Shaping a nanobody against tubulin-specific chaperone A

The target is a fungal tubulin-specific chaperone A, a protein that assists in tubulin folding. The site is mostly helical, with hydrophobic side chains set among charged ones and a short loop at one edge.

Target sequence: MPPLSPLSIATAAVQRLVKEEASYHRELKQQEDRIKRLEAEQPGEDADGNREYMLKQEHQALEETKKVLPNMKQKILESIAKVDHLLVEEGQKGMGSNVADINAAKEAISQAKTAIREVS

Starting nanobody: QVQLVESGGALVQPGGSLRLSCAASGFTLKDDMVRWYRQAPGKEREWVAAILVEQNHATYEDSVKGRFTISRDDARNTVYLQMNSLKPEDTAVYYCAAYDQDSPNLELLFEELLHWGQGTQVTVSS

Structure prediction before any mutation:
């Protein structure tokens, strides 16, 4: 049972970060949709102010989700640099290098760069 | 023909500053990662810093963090390494490395795709 290489481990880590970043974008959209629904509710359905409290909580959650995305961008950028460093080390093994790990790492970096472009 | 040329190395006193250049010809650095390495006498080449050029995001080895800064000039296809508060242990030949991201051949070893400059000497001495 061969041990996982540092390059393979780092490649999986950047792939996980990219999936997580996509999940936060989906949550952002869901939060926006819930806010629209609450704003569209009929007057008088909750005249004691419960809707205003719910909207305040949803807007607060939306702002917290928005703050996470720049942190995810930073984590992904740092993870790309780590994969690149390990990719150089793996390539230095010449004929002993793991081509599948190298190709997976190159693809993971490419996909991560695309994800970063979509975060502003 | 693909080339990287480092320049700007000099003799400088401790506490001084230098700016190194890494100029590329034959390919565009804009879509690439540019890496700075250094090799002191009798030591192995070590990673110093890198920049994802398009994202303008730089990472640094711990011993140079806060003292070195990477910047870019896309019009000149050049990346710079600004070195401040230089110490004698920064004495080394400095190399930049990048690969041509426009290359379609994914089967080549990554090291074979990397282009290295010939290096520029930085000496920090009283």
């Amino acid at each position: 049972m061969p041990p996982l290489s540092p390059l393979s481990i780092a490649t999986a880590a950047v792939q996980r970060l990219v999936k997580e970043e996509a999940s936060y974008h989906r949550e952002l959209k869901q939060q926006e949709d819930r806010i629209k629904r609450l704003e569209a509710e009929q007057p008088g359905e909750d005249a004691d102010g419960n809707r205003e409290y719910m909207l305040k909580q949803e807007h607060q959650a939306l702002e917290e989700t928005k703050k996470v995305l720049p942190n995810m961008k930073q984590k992904i950028l740092e993870s790309i640099a780590k994969v690149d460093h390990l990719l150089v080390e793996e390539g230095q093994k010449g004929m002993g290098s793991n081509v599948a790990d190298i190709n997976a790492a190159k693809e993971a970096i490419s996909q991560a760069k695309t994800a970063i472009r979509e975060v502003s | 023909q693909v080339q990287l040329v480092e320049s700007g190395g000099a003799l400088v006193q401790p506490g001084g500053s230098l700016r190194l250049s890494c100029a590329a010809s034959g390919f565009t650095l804009k879509d690439d990662m540019v890496r700075w390495y250094r090799q002191a006498p009798g030591k192995e080449r070590e990673w110093v810093a890198a920049i994802l050029v398009e994202q303008n995001h730089a990472t640094y080895e711990d011993s140079v963090k806060g003292r070195f800064t990477i910047s870019r000039d896309d019009a000149r296809n050049t990346v710079y390494l600004q070195m401040n508060s230089l110490k004698p242990e920064d004495t080394a030949v400095y190399y930049c490395a990048a690969y041509d991201q426009d290359s379609p051949n994914l089967e080549l070893l990554f090291e074979e795709l990397l282009h290295w400059g010939q290096g520029t000497q930085v000496t920090v001495s009283s």

All structures and changes in binding described here are predictions, and none has been measured. Residues are numbered sequentially along each chain, without an antibody numbering scheme.

At the start, the nanobody's CDR2 loop covers the target's Leu77, Ile80 and Ala81, while CDR3 lies against Leu87, Val88 and Gly94. Salt bridges join the binder's Arg35 and Glu54 to the target's Asp84 and Arg117, respectively. Each variant is made from, and compared with, the best nanobody so far, called the parent sequence.

Q: Glutamate 111 in CDR3 has no steady contact with the target. What does changing it to serine do?

A: Predicted binding is unchanged, and the parent sequence stays. Ser111 only grazes the target's Gly91, so neither side chain seems to contribute much.

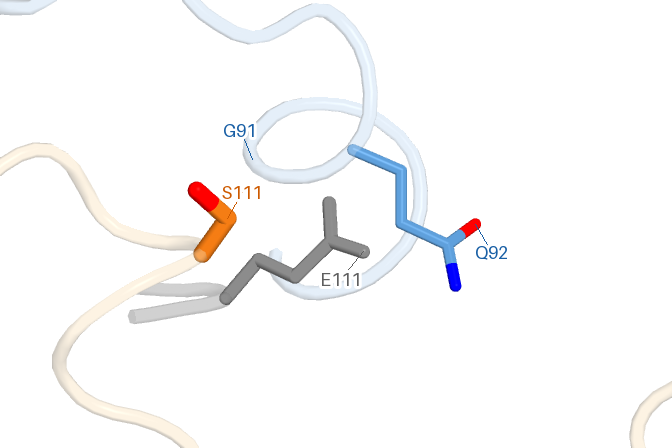
Glutamate 111 to serine, with the old side chain gray, the new one orange and the target's Gly91 and Gln92 blue. Dashes in these pictures mark polar contacts in a single prediction; the text follows the consensus of the predictions, so the two can differ.

Q: What about histidine 57 to phenylalanine, in CDR2, where the histidine rests on the target's Leu77?

A: The modelled interface improves, and this becomes the parent sequence. Phe57 keeps that contact and adds the target's Gln74 and Glu78. A larger, less polar ring probably covers this stretch of helix better.

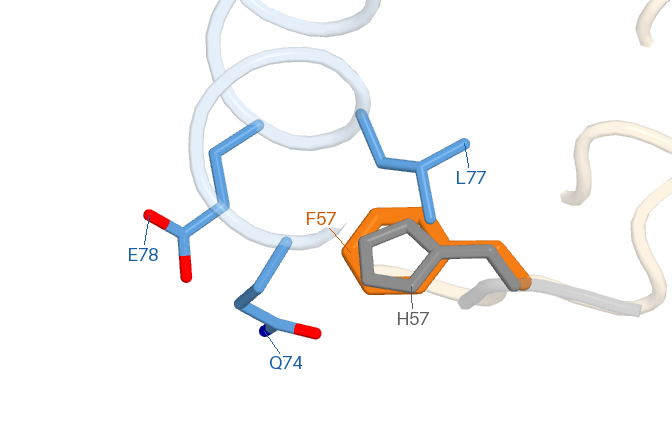
Histidine 57 to phenylalanine, with the target's Gln74, Leu77 and Glu78.

Q: In this parent, phenylalanine 110 in CDR3 just brushes the target's Gly91. How does arginine fare in its place?

A: The substitution is predicted to be neutral and is not kept. Arg110 brushes the target's Val99 instead, trading one marginal contact for another.

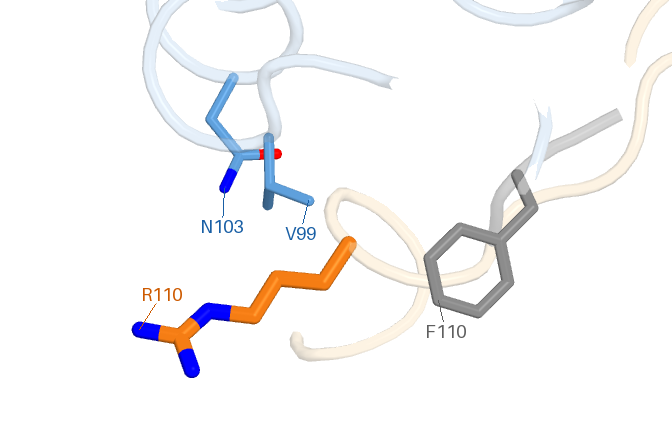
Phenylalanine 110 to arginine near the target's Val99 and Asn103, with the old binder laid onto the new pose.

Q: Leucine 52 in CDR2 sits against the target's Ile80. What if it becomes lysine?

A: Predicted binding is sharply reduced, and the variant is dropped. The nanobody can no longer be placed reliably on the target. A likely cause is the cost of burying a charge against a hydrophobic surface.

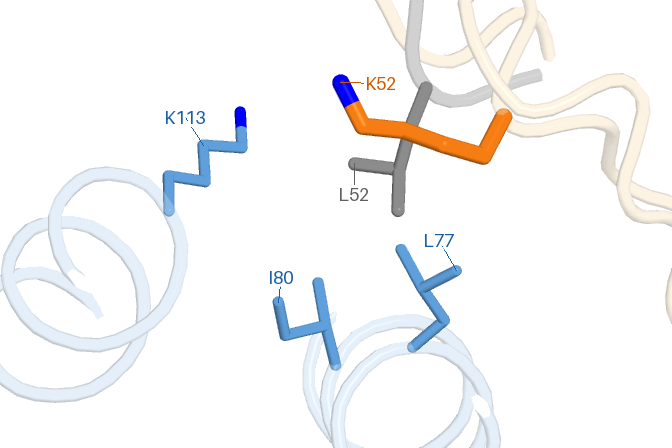
Leucine 52 to lysine, with the target's Leu77, Ile80 and Lys113.

Q: What follows from asparagine 105 to tryptophan, at a CDR3 position that lightly touches the target's Lys106?

A: Predicted binding is unchanged, so asparagine stays. Trp105 lies against that lysine, but the binder's Phe57 loses the target's Gln74, and the two effects may cancel.

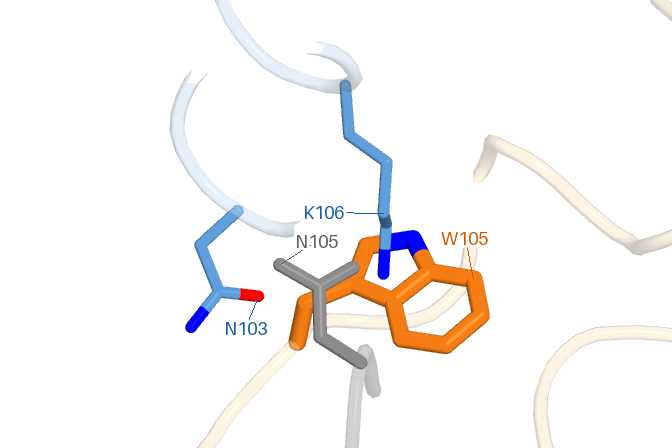
Asparagine 105 to tryptophan, with the target's Asn103 and Lys106.

Q: Glutamate 54 in CDR2 leans on the target's Arg117 and forms a salt bridge with it. What does shortening it to aspartate do?

A: The variant comes out level in the prediction and is set aside. Asp54 keeps the bridge, suggesting that either length can supply the charge. Elsewhere, the binder's Gln55 gains contacts with the target's Lys73 and Ile116, while Phe57 loses the target's Gln74.

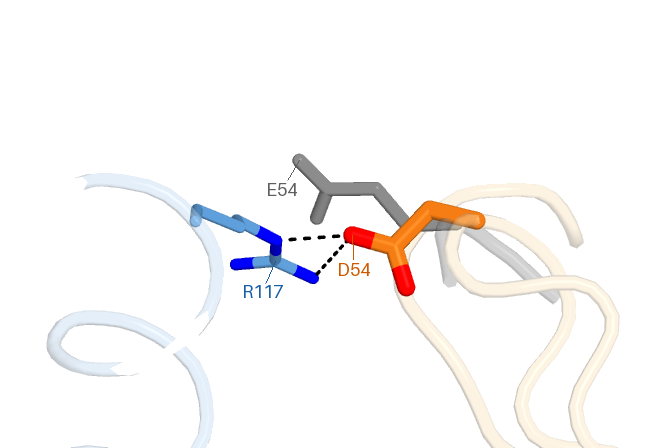
Glutamate 54 to aspartate, with the target's Arg117.

Q: What about aspartate 31 to lysine in CDR1, together with threonine 59 to isoleucine in CDR2? Asp31 makes a backbone hydrogen bond to the target's Lys113, and Thr59 rests on its Ala81.

A: The modelled interface deteriorates, and neither substitution is kept. Lys31 loses the hydrogen bond and brings like charges together. Ile59 adds the target's Glu78 and Leu52 reaches its Lys113, but Phe57 and Gln55 lose the target's Glu78 and Leu77, respectively. Repulsion or crowding could be responsible, and the pair cannot tell us which.

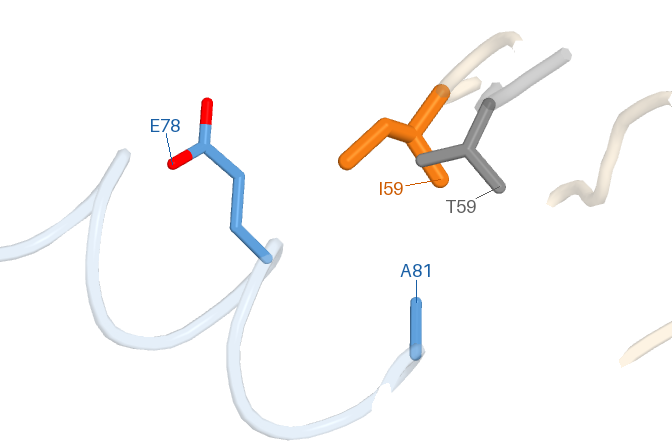
Threonine 59 to isoleucine, with the target's Glu78 and Ala81.

Q: Leucine 114 in CDR3 contacts the target's Val88. How does phenylalanine compare?

A: It is predicted to be neutral, so leucine remains. The ring meets the same valine and finds no new partner for its extra bulk, while Phe57 slips off the target's Gln74.

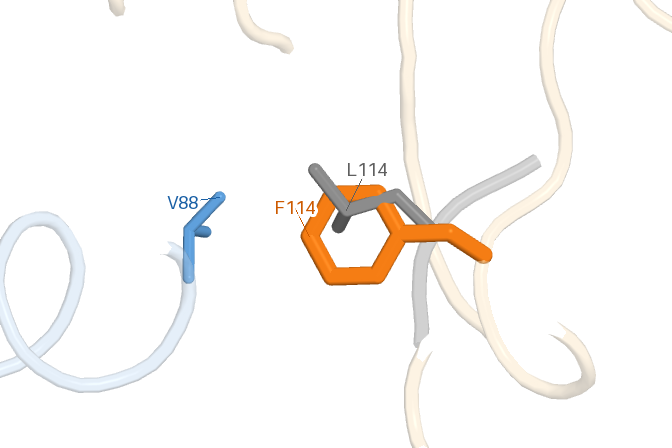
Leucine 114 to phenylalanine, with the target's Val88.

Q: What happens with leucine 108 to aspartate, at a CDR3 position without a lasting target contact?

A: Predicted binding is unchanged, as is the parent sequence. Asp108 also stays clear of the target, presumably leaving its charge in water.

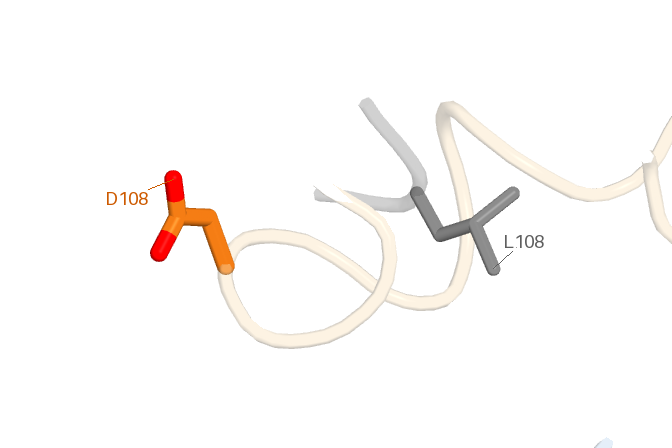
Leucine 108 to aspartate, with the old binder laid onto the new pose and no target residue close enough to draw.

Q: How does leucine 52 to isoleucine affect the CDR2 contact with the target's Ile80?

A: Predicted binding is improved, giving a new parent sequence. Ile52 touches both Leu77 and Ile80 on the target, so branching nearer the backbone seems to fit this hydrophobic patch better. The binder's Tyr37 and Gln55 also gain the target's Val88 and Ile116, respectively, though Met33 loses its contact with the target's Ala81.

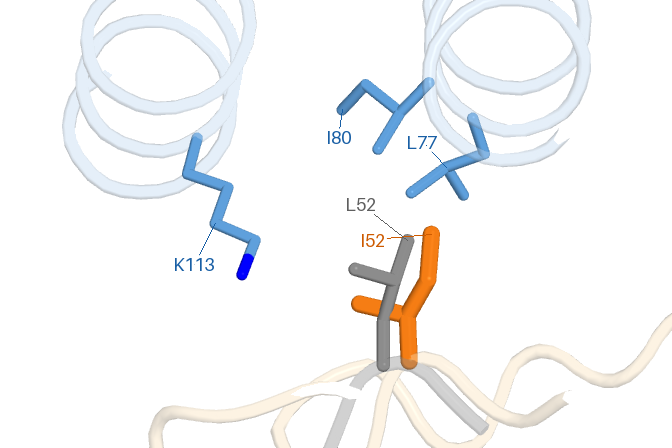
Leucine 52 to isoleucine, with the target's Leu77, Ile80 and Lys113.

Q: Glutamine 101 in CDR3 hydrogen bonds to the target's Lys113. What if it becomes glutamate?

A: The variant is about as likely to bind, by the model, and is not adopted. The hydrogen bond becomes a salt bridge, and Thr59 regains the target's Ala81. The added attraction may only repay the cost of stripping water from the charges.

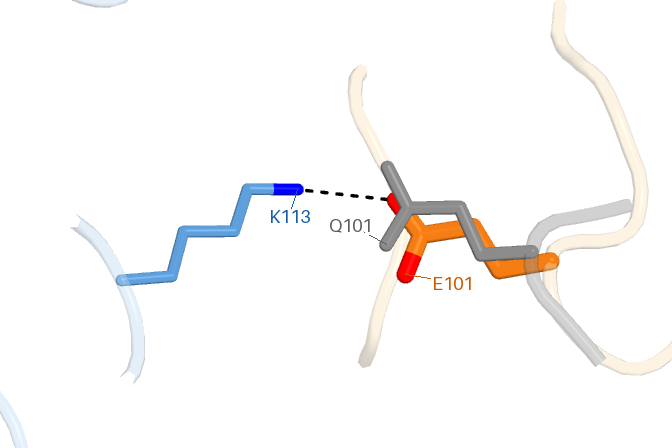
Glutamine 101 to glutamate, with the target's Lys113.

Q: Phenylalanine 110 in CDR3 now lies against the target's Gly91. What does changing it to aspartate do?

A: The substitution is predicted to be neutral, and phenylalanine stays. Asp110 contacts the target's Leu87, Met33 and Thr59 pick up its Ala81, and Leu108 gains a backbone hydrogen bond to its Lys106. Since either charge is tolerated at position 110, this loop can probably rearrange.

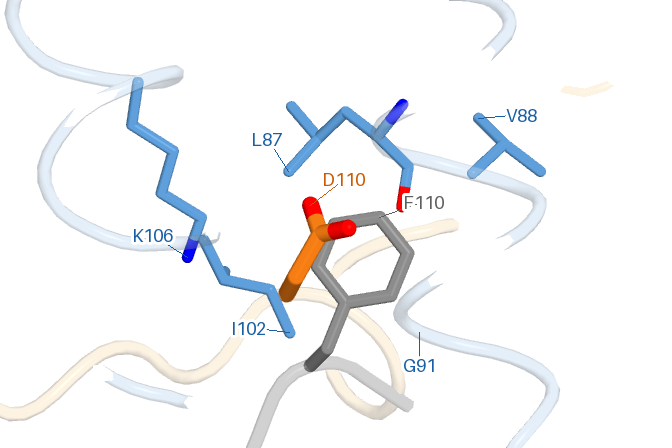
Phenylalanine 110 to aspartate, with the target's Leu87, Val88, Gly91, Ile102 and Lys106.

Q: What about isoleucine 52 to arginine with tyrosine 99 to phenylalanine? Ile52 covers the target's Leu77 and Ile80, while Tyr99 in CDR3 skims its Asp84, Leu87 and Ile109.

A: This variant comes out far behind in the prediction and is discarded. There is no dependable bound structure to inspect. The lysine result at position 52 makes a buried charge the main suspect, though losing the tyrosine hydroxyl may also matter.

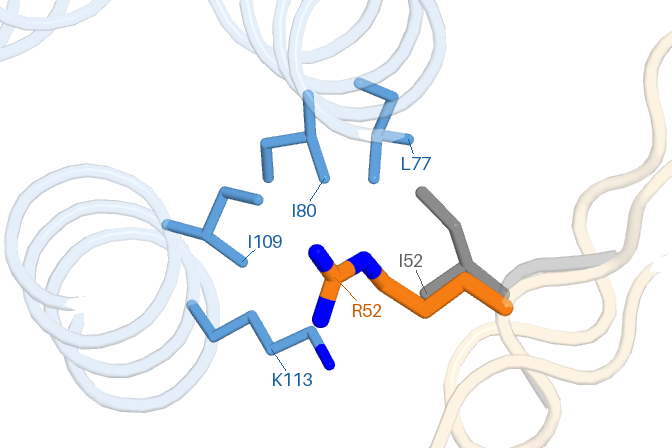
Isoleucine 52 to arginine, laid onto the parent's pose, with the target's Leu77, Ile80, Ile109 and Lys113.

Q: What about methionine 33 to isoleucine with glutamine 55 to phenylalanine? Met33 in CDR1 touches the target's Asp84, while Gln55 in CDR2 hydrogen bonds to its Lys73 and contacts its Leu77 and Ile116.

A: The pair is predicted to be beneficial, and both enter the parent sequence. Ile33 keeps the aspartate contact. Phe55 gives up the hydrogen bond but spans the target's Leu77, Lys113, Ile116 and Arg117. The binder's Asp31, Arg35 and Thr59 gain contacts, while Leu114 loses the target's Val88. The ring plausibly suits the hydrophobic residues and the long carbon stems of lysine and arginine, but neither substitution is tested alone.

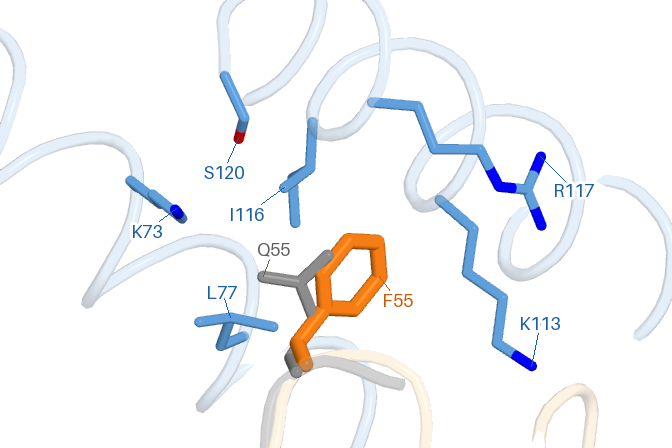
Glutamine 55 to phenylalanine, with the target's Lys73, Leu77, Lys113, Ile116, Arg117 and Ser120.

Q: How do arginine 35 to lysine and leucine 109 to methionine fare together? Arg35 in CDR1 bridges to the target's Asp84 and touches its Val88, while Leu109 in CDR3 rests on its Gly94 and Met95.

A: Predicted binding is unchanged, and the parent sequence stands. Lys35 keeps both partners, Met109 has no steady contact, and Leu114 regains the target's Val88. The preserved positive charge may matter more than the lost loop contact.

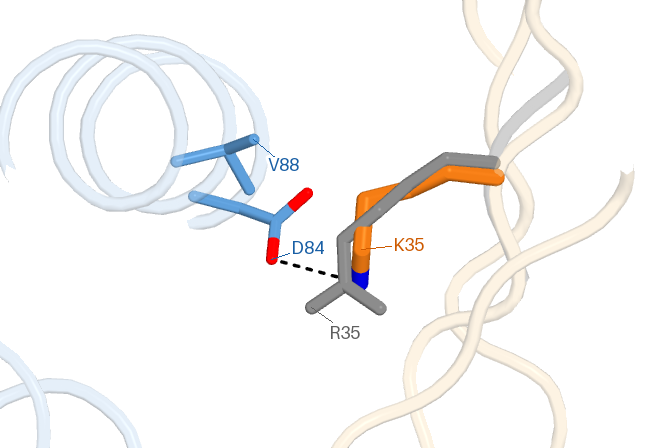
Arginine 35 to lysine, with the target's Asp84 and Val88.

The best design differs from the start by Ile33, Ile52, Phe55 and Phe57. Its predicted binding is greatly improved, and its interface is modelled with confidence.

Final nanobody: QVQLVESGGALVQPGGSLRLSCAASGFTLKDDIVRWYRQAPGKEREWVAAIIVEFNFATYEDSVKGRFTISRDDARNTVYLQMNSLKPEDTAVYYCAAYDQDSPNLELLFEELLHWGQGTQVTVSS

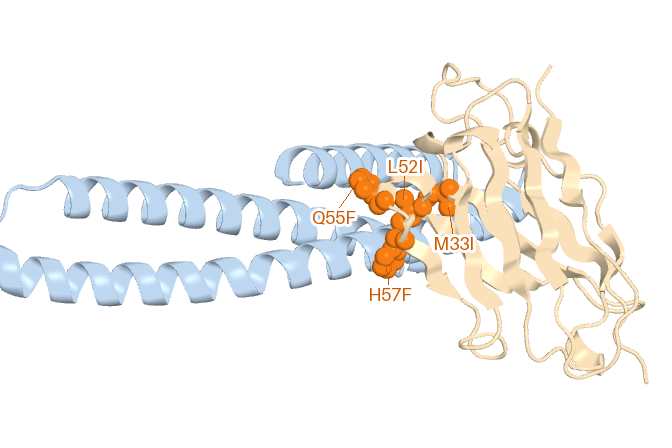
The final complex, with the target pale blue, the binder pale orange and the side chains that differ from the start as orange spheres.

Against this target, the predictions favor a hydrophobic CDR2 gathered around the target's Leu77, Ile80 and Ile116. That means isoleucine at binder position 52 and phenylalanine at 57, plus phenylalanine at 55, which is supported only in combination with isoleucine at 33. Around this core, the modelled interface keeps a positive side chain at 35 for the target's Asp84, an acidic one at 54 for its Arg117, and hydrogen bonds from Asp31 and Gln101 to its Lys113.

CDR3 adds contacts, but none of its single substitutions shifts the prediction appreciably. The predictions disfavor combining lysine at 31 with isoleucine at 59 and, most strongly, placing a positive charge at 52, against the target's hydrophobic patch.